# Fitting a helical minibinder to a Ruminococcus DUF600 protein

A surface that mixes carboxylates with exposed hydrophobic side chains poses an awkward problem: a binder has to cover the greasy patches without stripping water from charges it cannot pair. The site on this DUF600 family protein from Ruminococcus was such a surface, and the starting design, an 86-residue minibinder, met it with its second and third helices. All structures and outcomes here were computed, and none reflects a measured affinity.

Target sequence: MYKIESAQKELCEYLISIMPVEWKRICYYSECTTGSRTSWIALIEEKTGRICTQEAFWKRYTSYPYDEMKAYVMLNKLTRNLYNAYLEKFGEDKIWCTYYLTIESDYTFHVDFGYEMPEGDIVEQHDAVFEKFFNTKYEYLEGKYPY

Starting binder: LKVERGEFDGPEGQKEFVEEVREYIREVEAGGVSDDPEKRRRILLLIAELERLIRFYEEATDEDEIIVILYYIRDLIMALIRVVRS

Here is the predicted structure of the unmutated complex.
Amino acid sequence: MYKIESAQKELCEYLISIMPVEWKRICYYSECTTGSRTSWIALIEEKTGRICTQEAFWKRYTSYPYDEMKAYVMLNKLTRNLYNAYLEKFGEDKIWCTYYLTIESDYTFHVDFGYEMPEGDIVEQHDAVFEKFFNTKYEYLEGKYPY
Amino acid sequence: LKVERGEFDGPEGQKEFVEEVREYIREVEAGGVSDDPEKRRRILLLIAELERLIRFYEEATDEDEIIVILYYIRDLIMALIRVVRS
Repeated sequence: MYKIESAQKELCEYLISIMPVEWKRICYYSECTTGSRTSWIALIEEKTGRICTQEAFWKRYTSYPYDEMKAYVMLNKLTRNLYNAYLEKFGEDKIWCTYYLTIESDYTFHVDFGYEMPEGDIVEQHDAVFEKFFNTKYEYLEGKYPY
Repeated sequence: LKVERGEFDGPEGQKEFVEEVREYIREVEAGGVSDDPEKRRRILLLIAELERLIRFYEEATDEDEIIVILYYIRDLIMALIRVVRS
């Protein structure tokens, strides 16, 4: 049973621990309901300013021992702990279902919540999430700087 | 469809659910997926993700990990069904 502050700290610490490279920004998105969870990760690389989404982590940083299964499982557990802490404090009528987290290189962070479940498919939602974090379209970046 | 309920109680129910997901993927692929390029892209990405998660399910030995993976598979199969029907 976690307080909100402790659950948030654990999630941030885990996200930092799994980055394959020095970063300027970590971006994390999750959808939470009683029966489902998703996660999405990206980073901005410190030295180059390049954006890398989790789909490319192991392709771009091939010497990094990224365990995708462990990350999926751990992020789900940590985000569920955070969700449950909010649910306990605020109740079902005031619970979020989407969660946006940005961690800056100085370890400050910003959180946004959504209270309506997205209606599009997960591919459409992940494209929209990319646009929200980076103010540009995912396909556009891939076409001009394919990582 | 039975897979649309996303119900899996116990190890046998979990295995049955995953087999139903595999069968649905095969049906979509046998039907040619789609002649619309954007819809085809979305379907193929969802199938690739589902196949990856099914491998995670097969490799996982911890019950808590298995349940997390299965919930994610359930969300993705529902998304795939919606895209196919759109």

A script chose the edits. Each variant was made from, and compared with, the best design up to that point, called the parent. Edited positions always belong to the binder. Both chains began with a Y72, so I specify which is meant.

## The helical face and the acidic patch

The first variant combined A to K at position 60, in a loop, with D to N at position 64, in helix 3. The old residues only grazed target M69 and K77, respectively. It ranked lower than the parent and had no reliable docking pose. A lysine may be unwelcome beside methionine, but the two edits could not be separated.

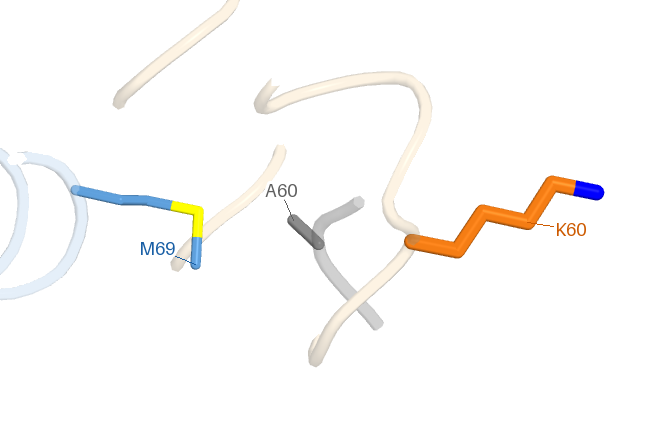
A to K at position 60 near target M69, with the variant laid onto the parent's pose; in close-ups the old side chain is gray, the new one orange and target residues blue. In every panel, a dashed line is a polar contact in that particular model; a bond that most other predictions lack is treated as absent in the text.

Next came R to A at position 42 and I to V at position 69. In helix 2, R42 had formed salt bridges with target D121 and E124 and leaned on V123 and E124; in helix 3, I69 had rested on target M69. The predicted effect was negative, and the binder's placement became uncertain. Losing a cation beside the carboxylates was a plausible cause, though valine also offered less packing surface.

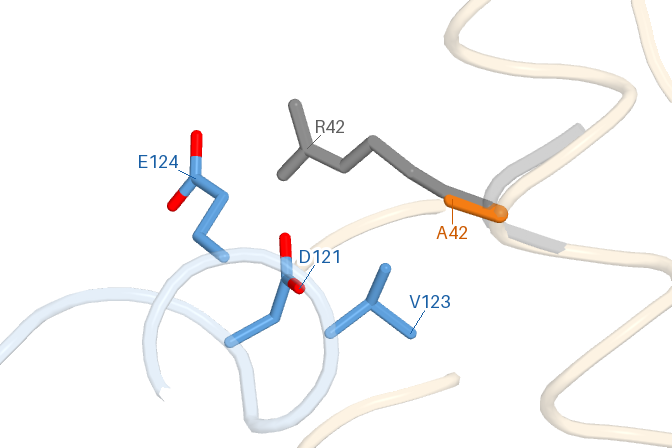
R to A at position 42 with target D121, V123 and E124, the variant laid onto the parent's pose.

R to F at position 52, in helix 2, was paired with Y to A at position 72, in helix 3. The arginine had lain against target E68 in a salt bridge, and the tyrosine against target T38 and Y72. The variant ranked level with the parent. F52 found target W58, A72 still touched target Y72, and binder R41 reached target Y140, while binder E49 lost its hydrogen bond to target Y72. New packing may have offset the lost polar contacts.

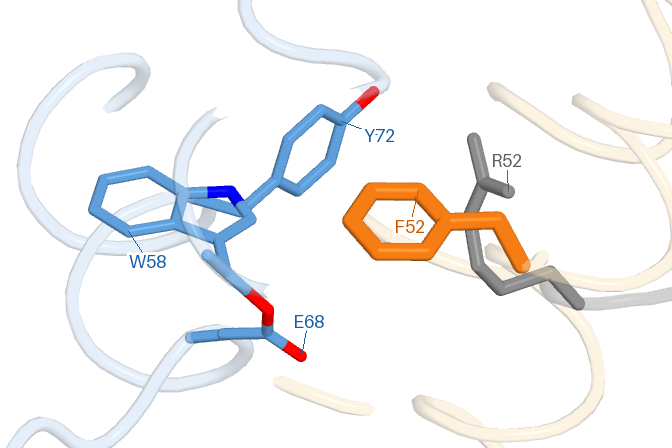
R to F at position 52 with target W58, E68 and Y72.

D to G at position 64 removed a side chain that just brushed target K77. The predicted effect was neutral. Glycine made no lasting contact, binder E65 lost its salt bridge to target K70, and binder E38 approached the like-charged target D127. The aspartate itself appeared dispensable.

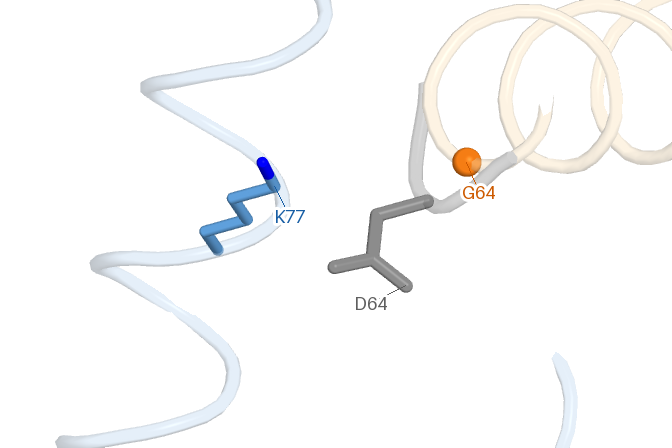
D to G at position 64 with target K77.

R to F at position 52 was then tried alone, again replacing the partner of target E68. This variant was expected to be a weaker binder, and no dependable pose emerged. The salt bridge probably mattered. Since the same edit had been tolerated alongside A72, the smaller residue there may have allowed a compensating fit.

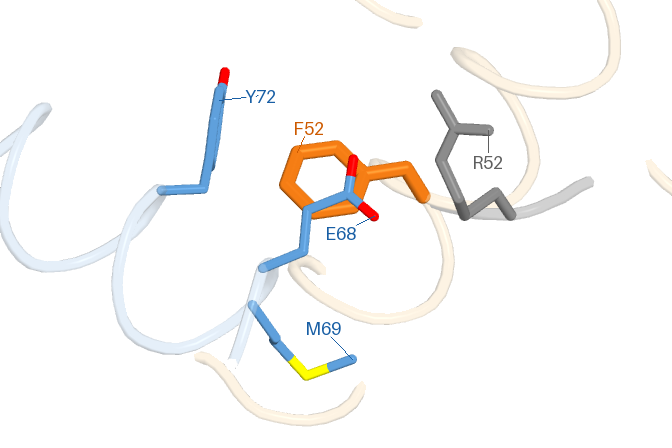
R to F at position 52 with target E68, M69 and Y72.

Another variant joined F to Y at position 56 with E to L at position 65. From helix 2, F56 had covered target E68, M69 and Y72; from helix 3, E65 had paired with target K70 and touched V73. The combination was computed to be unfavorable and left the docking unresolved. It added a hydroxyl at a largely nonpolar contact and removed a complementary charge, and either might have contributed.

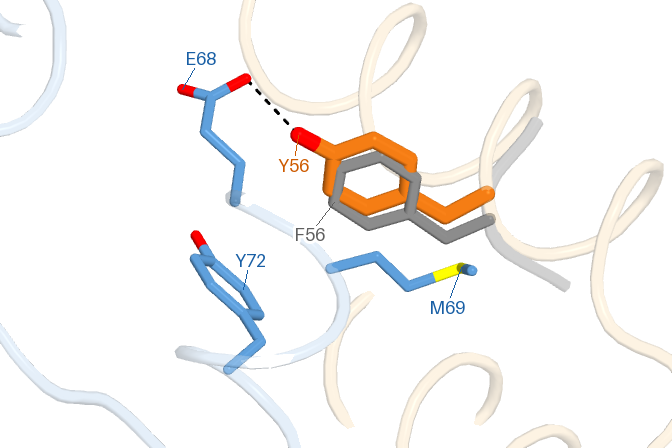
F to Y at position 56 with target E68, M69 and Y72.

F to Y at position 56 returned with L to I at position 45, a helix 2 residue that sat on target V123. The pair scored about the same as the parent. I45 touched target V123 and Y140, while Y56 hydrogen-bonded to target E68 and packed against E68 and M69, but no longer Y72. Binder R74 also lost its bond to the backbone of target G35. Tyrosine could evidently be accommodated, which cast more suspicion on the earlier leucine at 65.

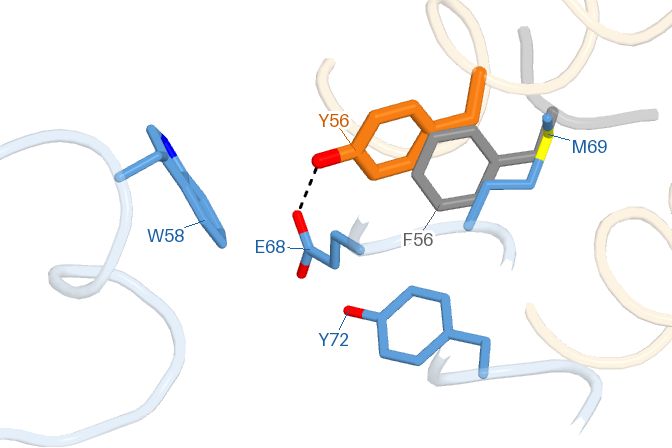
F to Y at position 56 with target W58, E68, M69 and Y72.

## Helix 3 and the edges of the site

Y to W at position 71 came with R to K at position 82. The tyrosine had skimmed target G35 and R80, and the arginine had no persistent partner. The ranking was essentially unchanged. W71 remained only lightly engaged, now also near target N76, and K82 hydrogen-bonded to the backbone of target E119. Both positions were probably too peripheral for these swaps to matter.

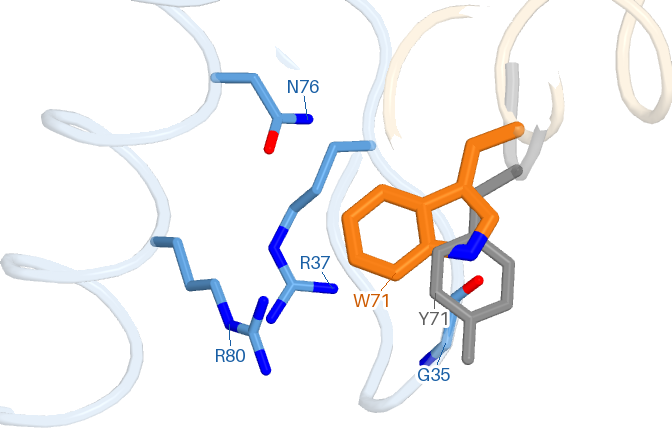
Y to W at position 71 with target G35, R37, N76 and R80.

Y to F at position 72 took the hydroxyl off the ring lying against target T38 and Y72. The change was computed to be neutral. The ring now met target S36, R37 and N76, while binder R74 and D75 lost their hydrogen bonds to target G35 and S36, and binder V83 left target D121. The interface seemed to trade one set of contacts for a comparable one.

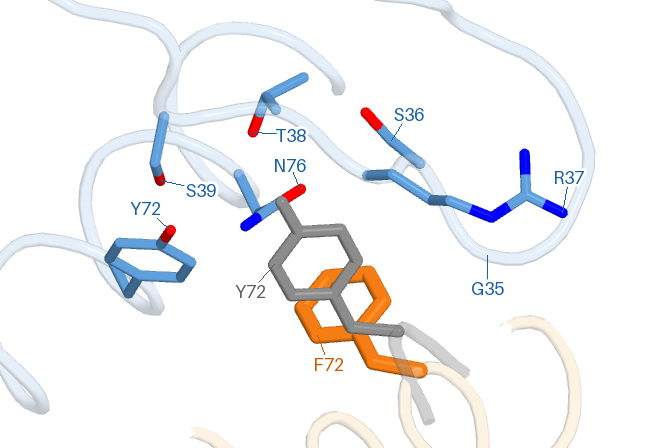
Y to F at position 72 with target G35, S36, R37, T38, S39, Y72 and N76.

A to L at position 60 and R to H at position 82 replaced a residue at the fringe of target M69 and one with no regular contact. This variant ranked alongside the parent. L60 settled on target M69 and H82 on target D121, but binder I69 let go of M69, so the leucine may simply have taken over an existing job.

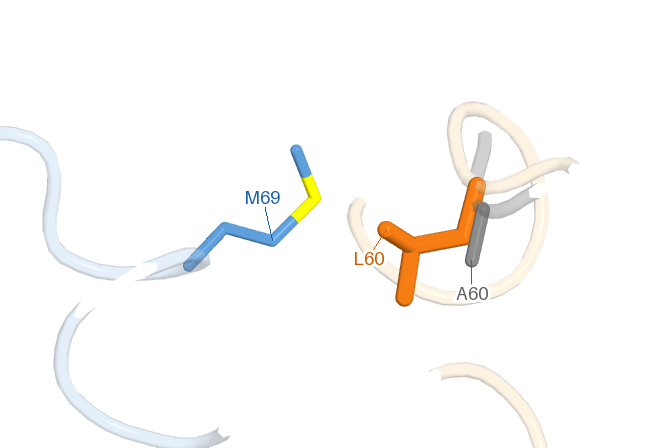
A to L at position 60 with target M69.

## Helix 2 and the center of the interface

E to I at position 49 replaced a helix 2 glutamate that hydrogen-bonded to target Y72. The variant scored neither clearly above nor below the parent. I49 reached target P146, while binder L53 and F56 came off target Y72 and binder R42 off target V123. A hydrophobic residue was acceptable here, but its new contact apparently only balanced the losses.

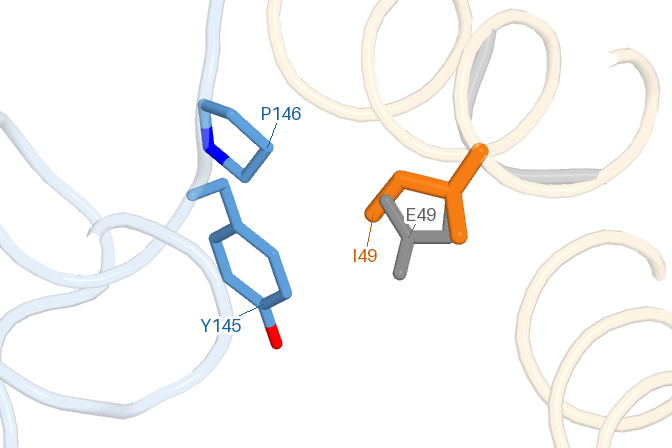
E to I at position 49 with target Y145 and P146, the parent laid onto the variant's pose.

R to K at position 41, in helix 2, accompanied D to S at position 75, in helix 3. R41 had made a salt bridge with target D127, and D75 had touched and hydrogen-bonded to target S36. The variant scored below the parent, with no trustworthy pose. Both replacements were shorter and may have fallen short of their partners, though neither was tested alone.

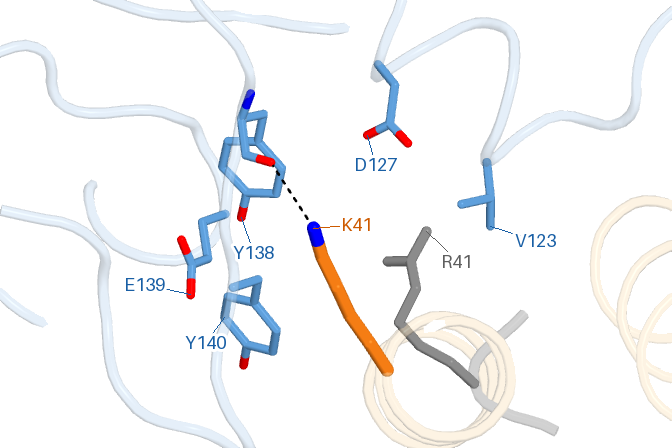
R to K at position 41 with target V123, D127, Y138, E139 and Y140.

R to K at position 42 altered the residue that bridged target D121 and E124 and packed against V123 and E124. The predicted effect was strongly positive, and this variant became the parent. Lysine kept all those contacts and also packed against D121. Elsewhere, binder Y72 gained a hydrogen bond to the backbone of target Y72 and contact with N76, while binder L45 and L76 lost touch with target V123 and I122. The compact ammonium group may have fitted between the carboxylates better than a broad guanidinium, although the contacts hardly explained so large a gain.

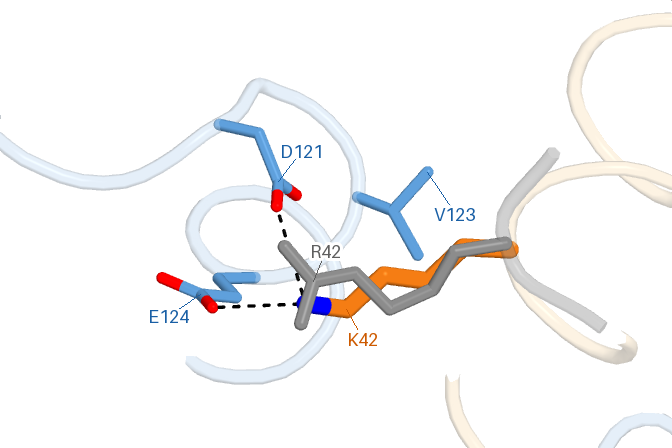
R to K at position 42 with target D121, V123 and E124.

In this parent, binder Y72 hydrogen-bonded to target S39 and the backbone of target Y72, and packed against target Y72 and N76. With Y to E at position 72, the design ranked higher, and the edit was carried forward. Glutamate retained only the packing on target Y72. Binder R55 gained a salt bridge to target E68 and binder L45 regained target V123, though binder E49 and V68 lost contacts with target Y72 and V73. The benefit may have come from the helices reseating, since removing the ring had not helped in the earlier alanine-containing variant.

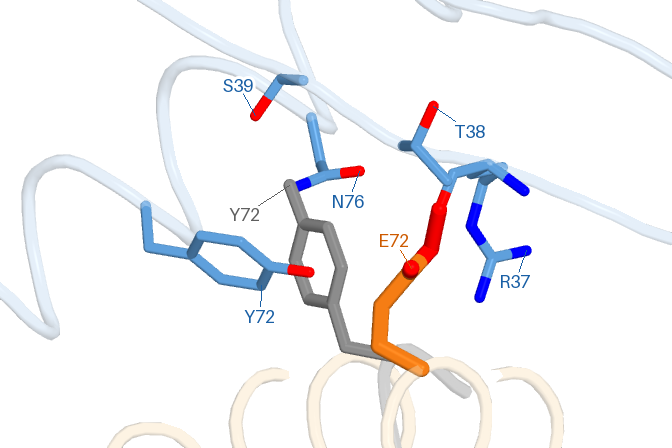
Y to E at position 72 with target R37, T38, S39, Y72 and N76.

E to R at position 59 was combined with E to R at position 65. E59, in helix 2, had sat near the like-charged target D67, while E65 had paired with target K70 and packed on M69, K70 and V73. The double reversal was expected to be a much weaker binder, and it had no convincing pose. Arginine at 59 should have suited D67, so repulsion between R65 and target K70 was the likelier, though unproven, cause.

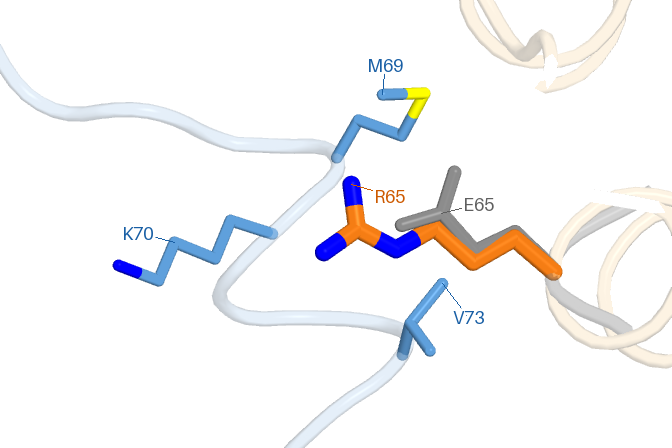
E to R at position 65 with target M69, K70 and V73.

## Around target I122 and V123, and along helix 3

E to W at position 49 came with D to E at position 75. By now E49 only brushed target Q54, and D75 made glancing contact with target G35, S36 and R37. The pair was computed to be favorable and became the parent. W49 lay against target V123 and H126, E75 packed on target S36, and binder A79 met target I122, while binder L45 again left V123. The indole plausibly covered surface that isoleucine had not, but the longer acid could share the credit.

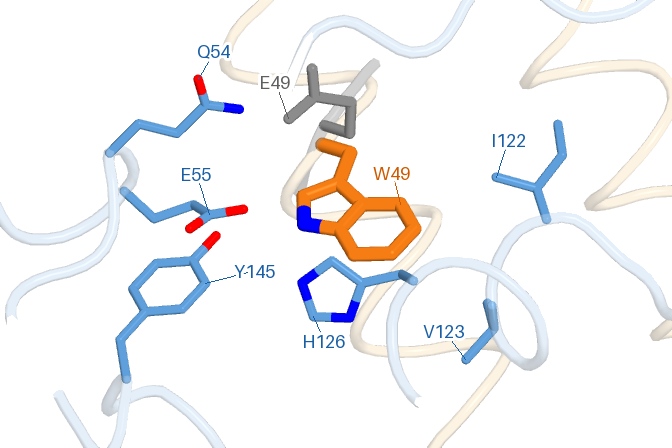
E to W at position 49 with target Q54, E55, I122, V123, H126 and Y145.

R to H at position 55 and A to M at position 79 replaced a helix 2 partner of target E68 and a helix 3 residue resting on target I122. The variant ranked far lower. H55 made no sustained contact, and M79 lay against target D121 instead of I122. A broken salt bridge and a greasy side chain beside a carboxylate could each have been costly.

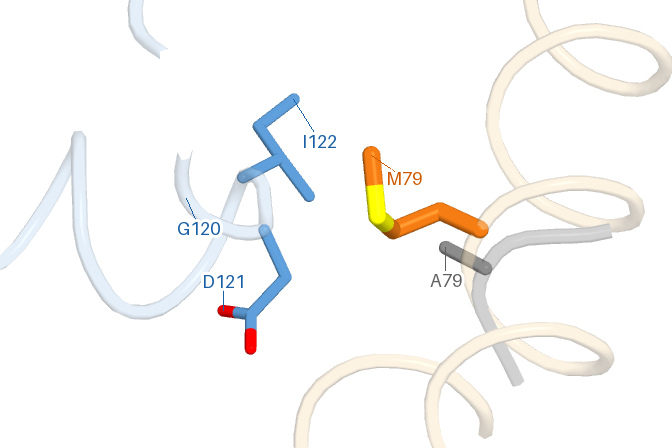
A to M at position 79 with target G120, D121 and I122.

V to I at position 68 lengthened a helix 3 side chain that touched target N76. The predicted effect was negligible. Isoleucine kept N76 and added target K77, polar neighbors that probably offered little reward for extra hydrocarbon.

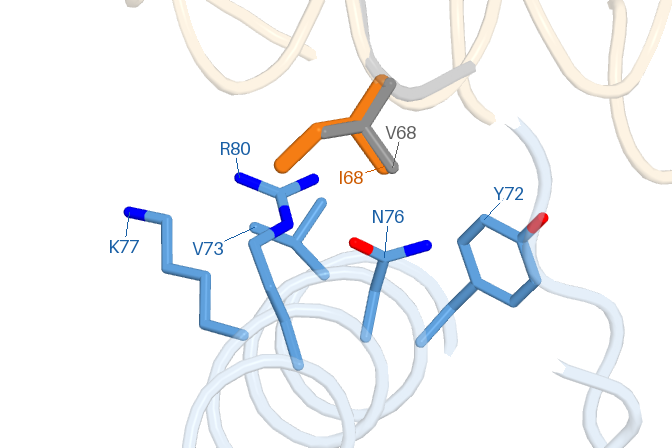
V to I at position 68 with target Y72, V73, N76, K77 and R80.

L to M at position 53, in helix 2, was paired with A to N at position 79. The old residues had packed on target Y72 and I122, respectively. This variant scored above the parent, and both edits were kept. Each new residue held the same partner, and N79 added a hydrogen bond to the backbone of I122. Binder V68 reached target Y72 and binder R82 and V83 reached target D121, while binder R41 lost a bond to the backbone of target Y138. The amide may have secured this end of helix 3, although methionine's flexibility could also have helped.

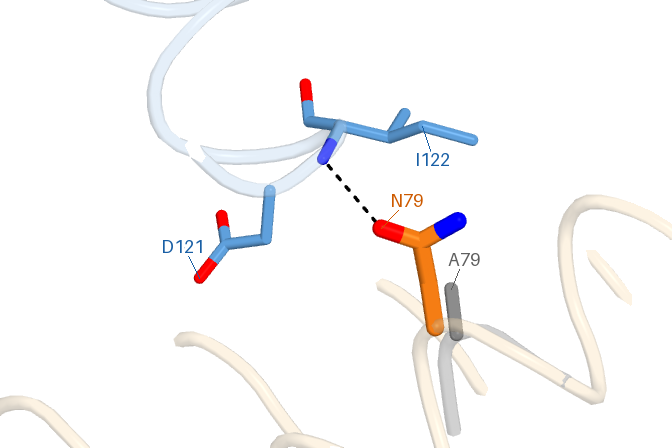
A to N at position 79 with target D121 and I122.

## The interface as a whole

That variant was the best overall. It carried K42, W49, M53, E72, E75 and N79, ranked far higher than the starting design, and had a confidently predicted interface.

Final binder: LKVERGEFDGPEGQKEFVEEVREYIREVEAGGVSDDPEKRRKILLLIAWLERMIRFYEEATDEDEIIVILYEIRELIMNLIRVVRS

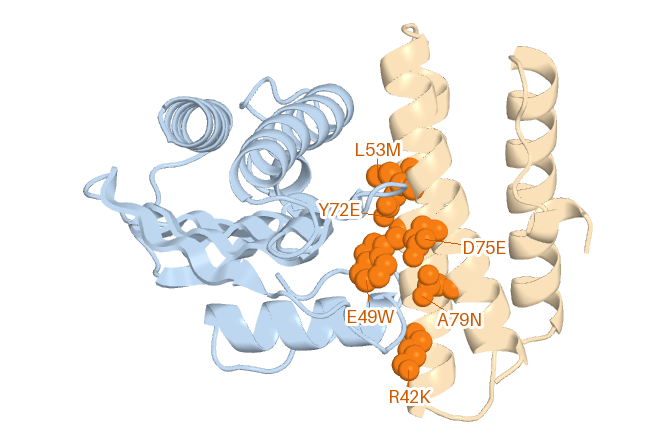
The final complex, with the target pale blue, the binder pale orange and the side chains that differ from the start as orange spheres.

The predictions favored positive charges along helix 2 facing the target's acids. Lysine at 42, against target D121 and E124, gave the largest single-edit gain. Binder R41 paired with target D127, binder R40 with target E142, and binder R52 and R55 with target E68. On helix 3, the favored charge at 65 was negative, opposite target K70.

Between those charges, the models favored hydrophobic cover: binder W49 and L46 on target V123, binder M53 and F56 on target Y72, binder F56 and I69 on target M69, and binder L76 on target I122. Glutamate was preferred to tyrosine at 72, and asparagine at 79 offered a backbone hydrogen bond, though the support for W49, M53, E75 and N79 came only from paired edits.

Extra bulk at peripheral positions such as 68 and 71 brought no predicted gain. What the predictions argued against most consistently was removing the cation at 42 or 55, or the acid at 65, all seen in paired edits, and replacing the arginine at 52 with phenylalanine on its own.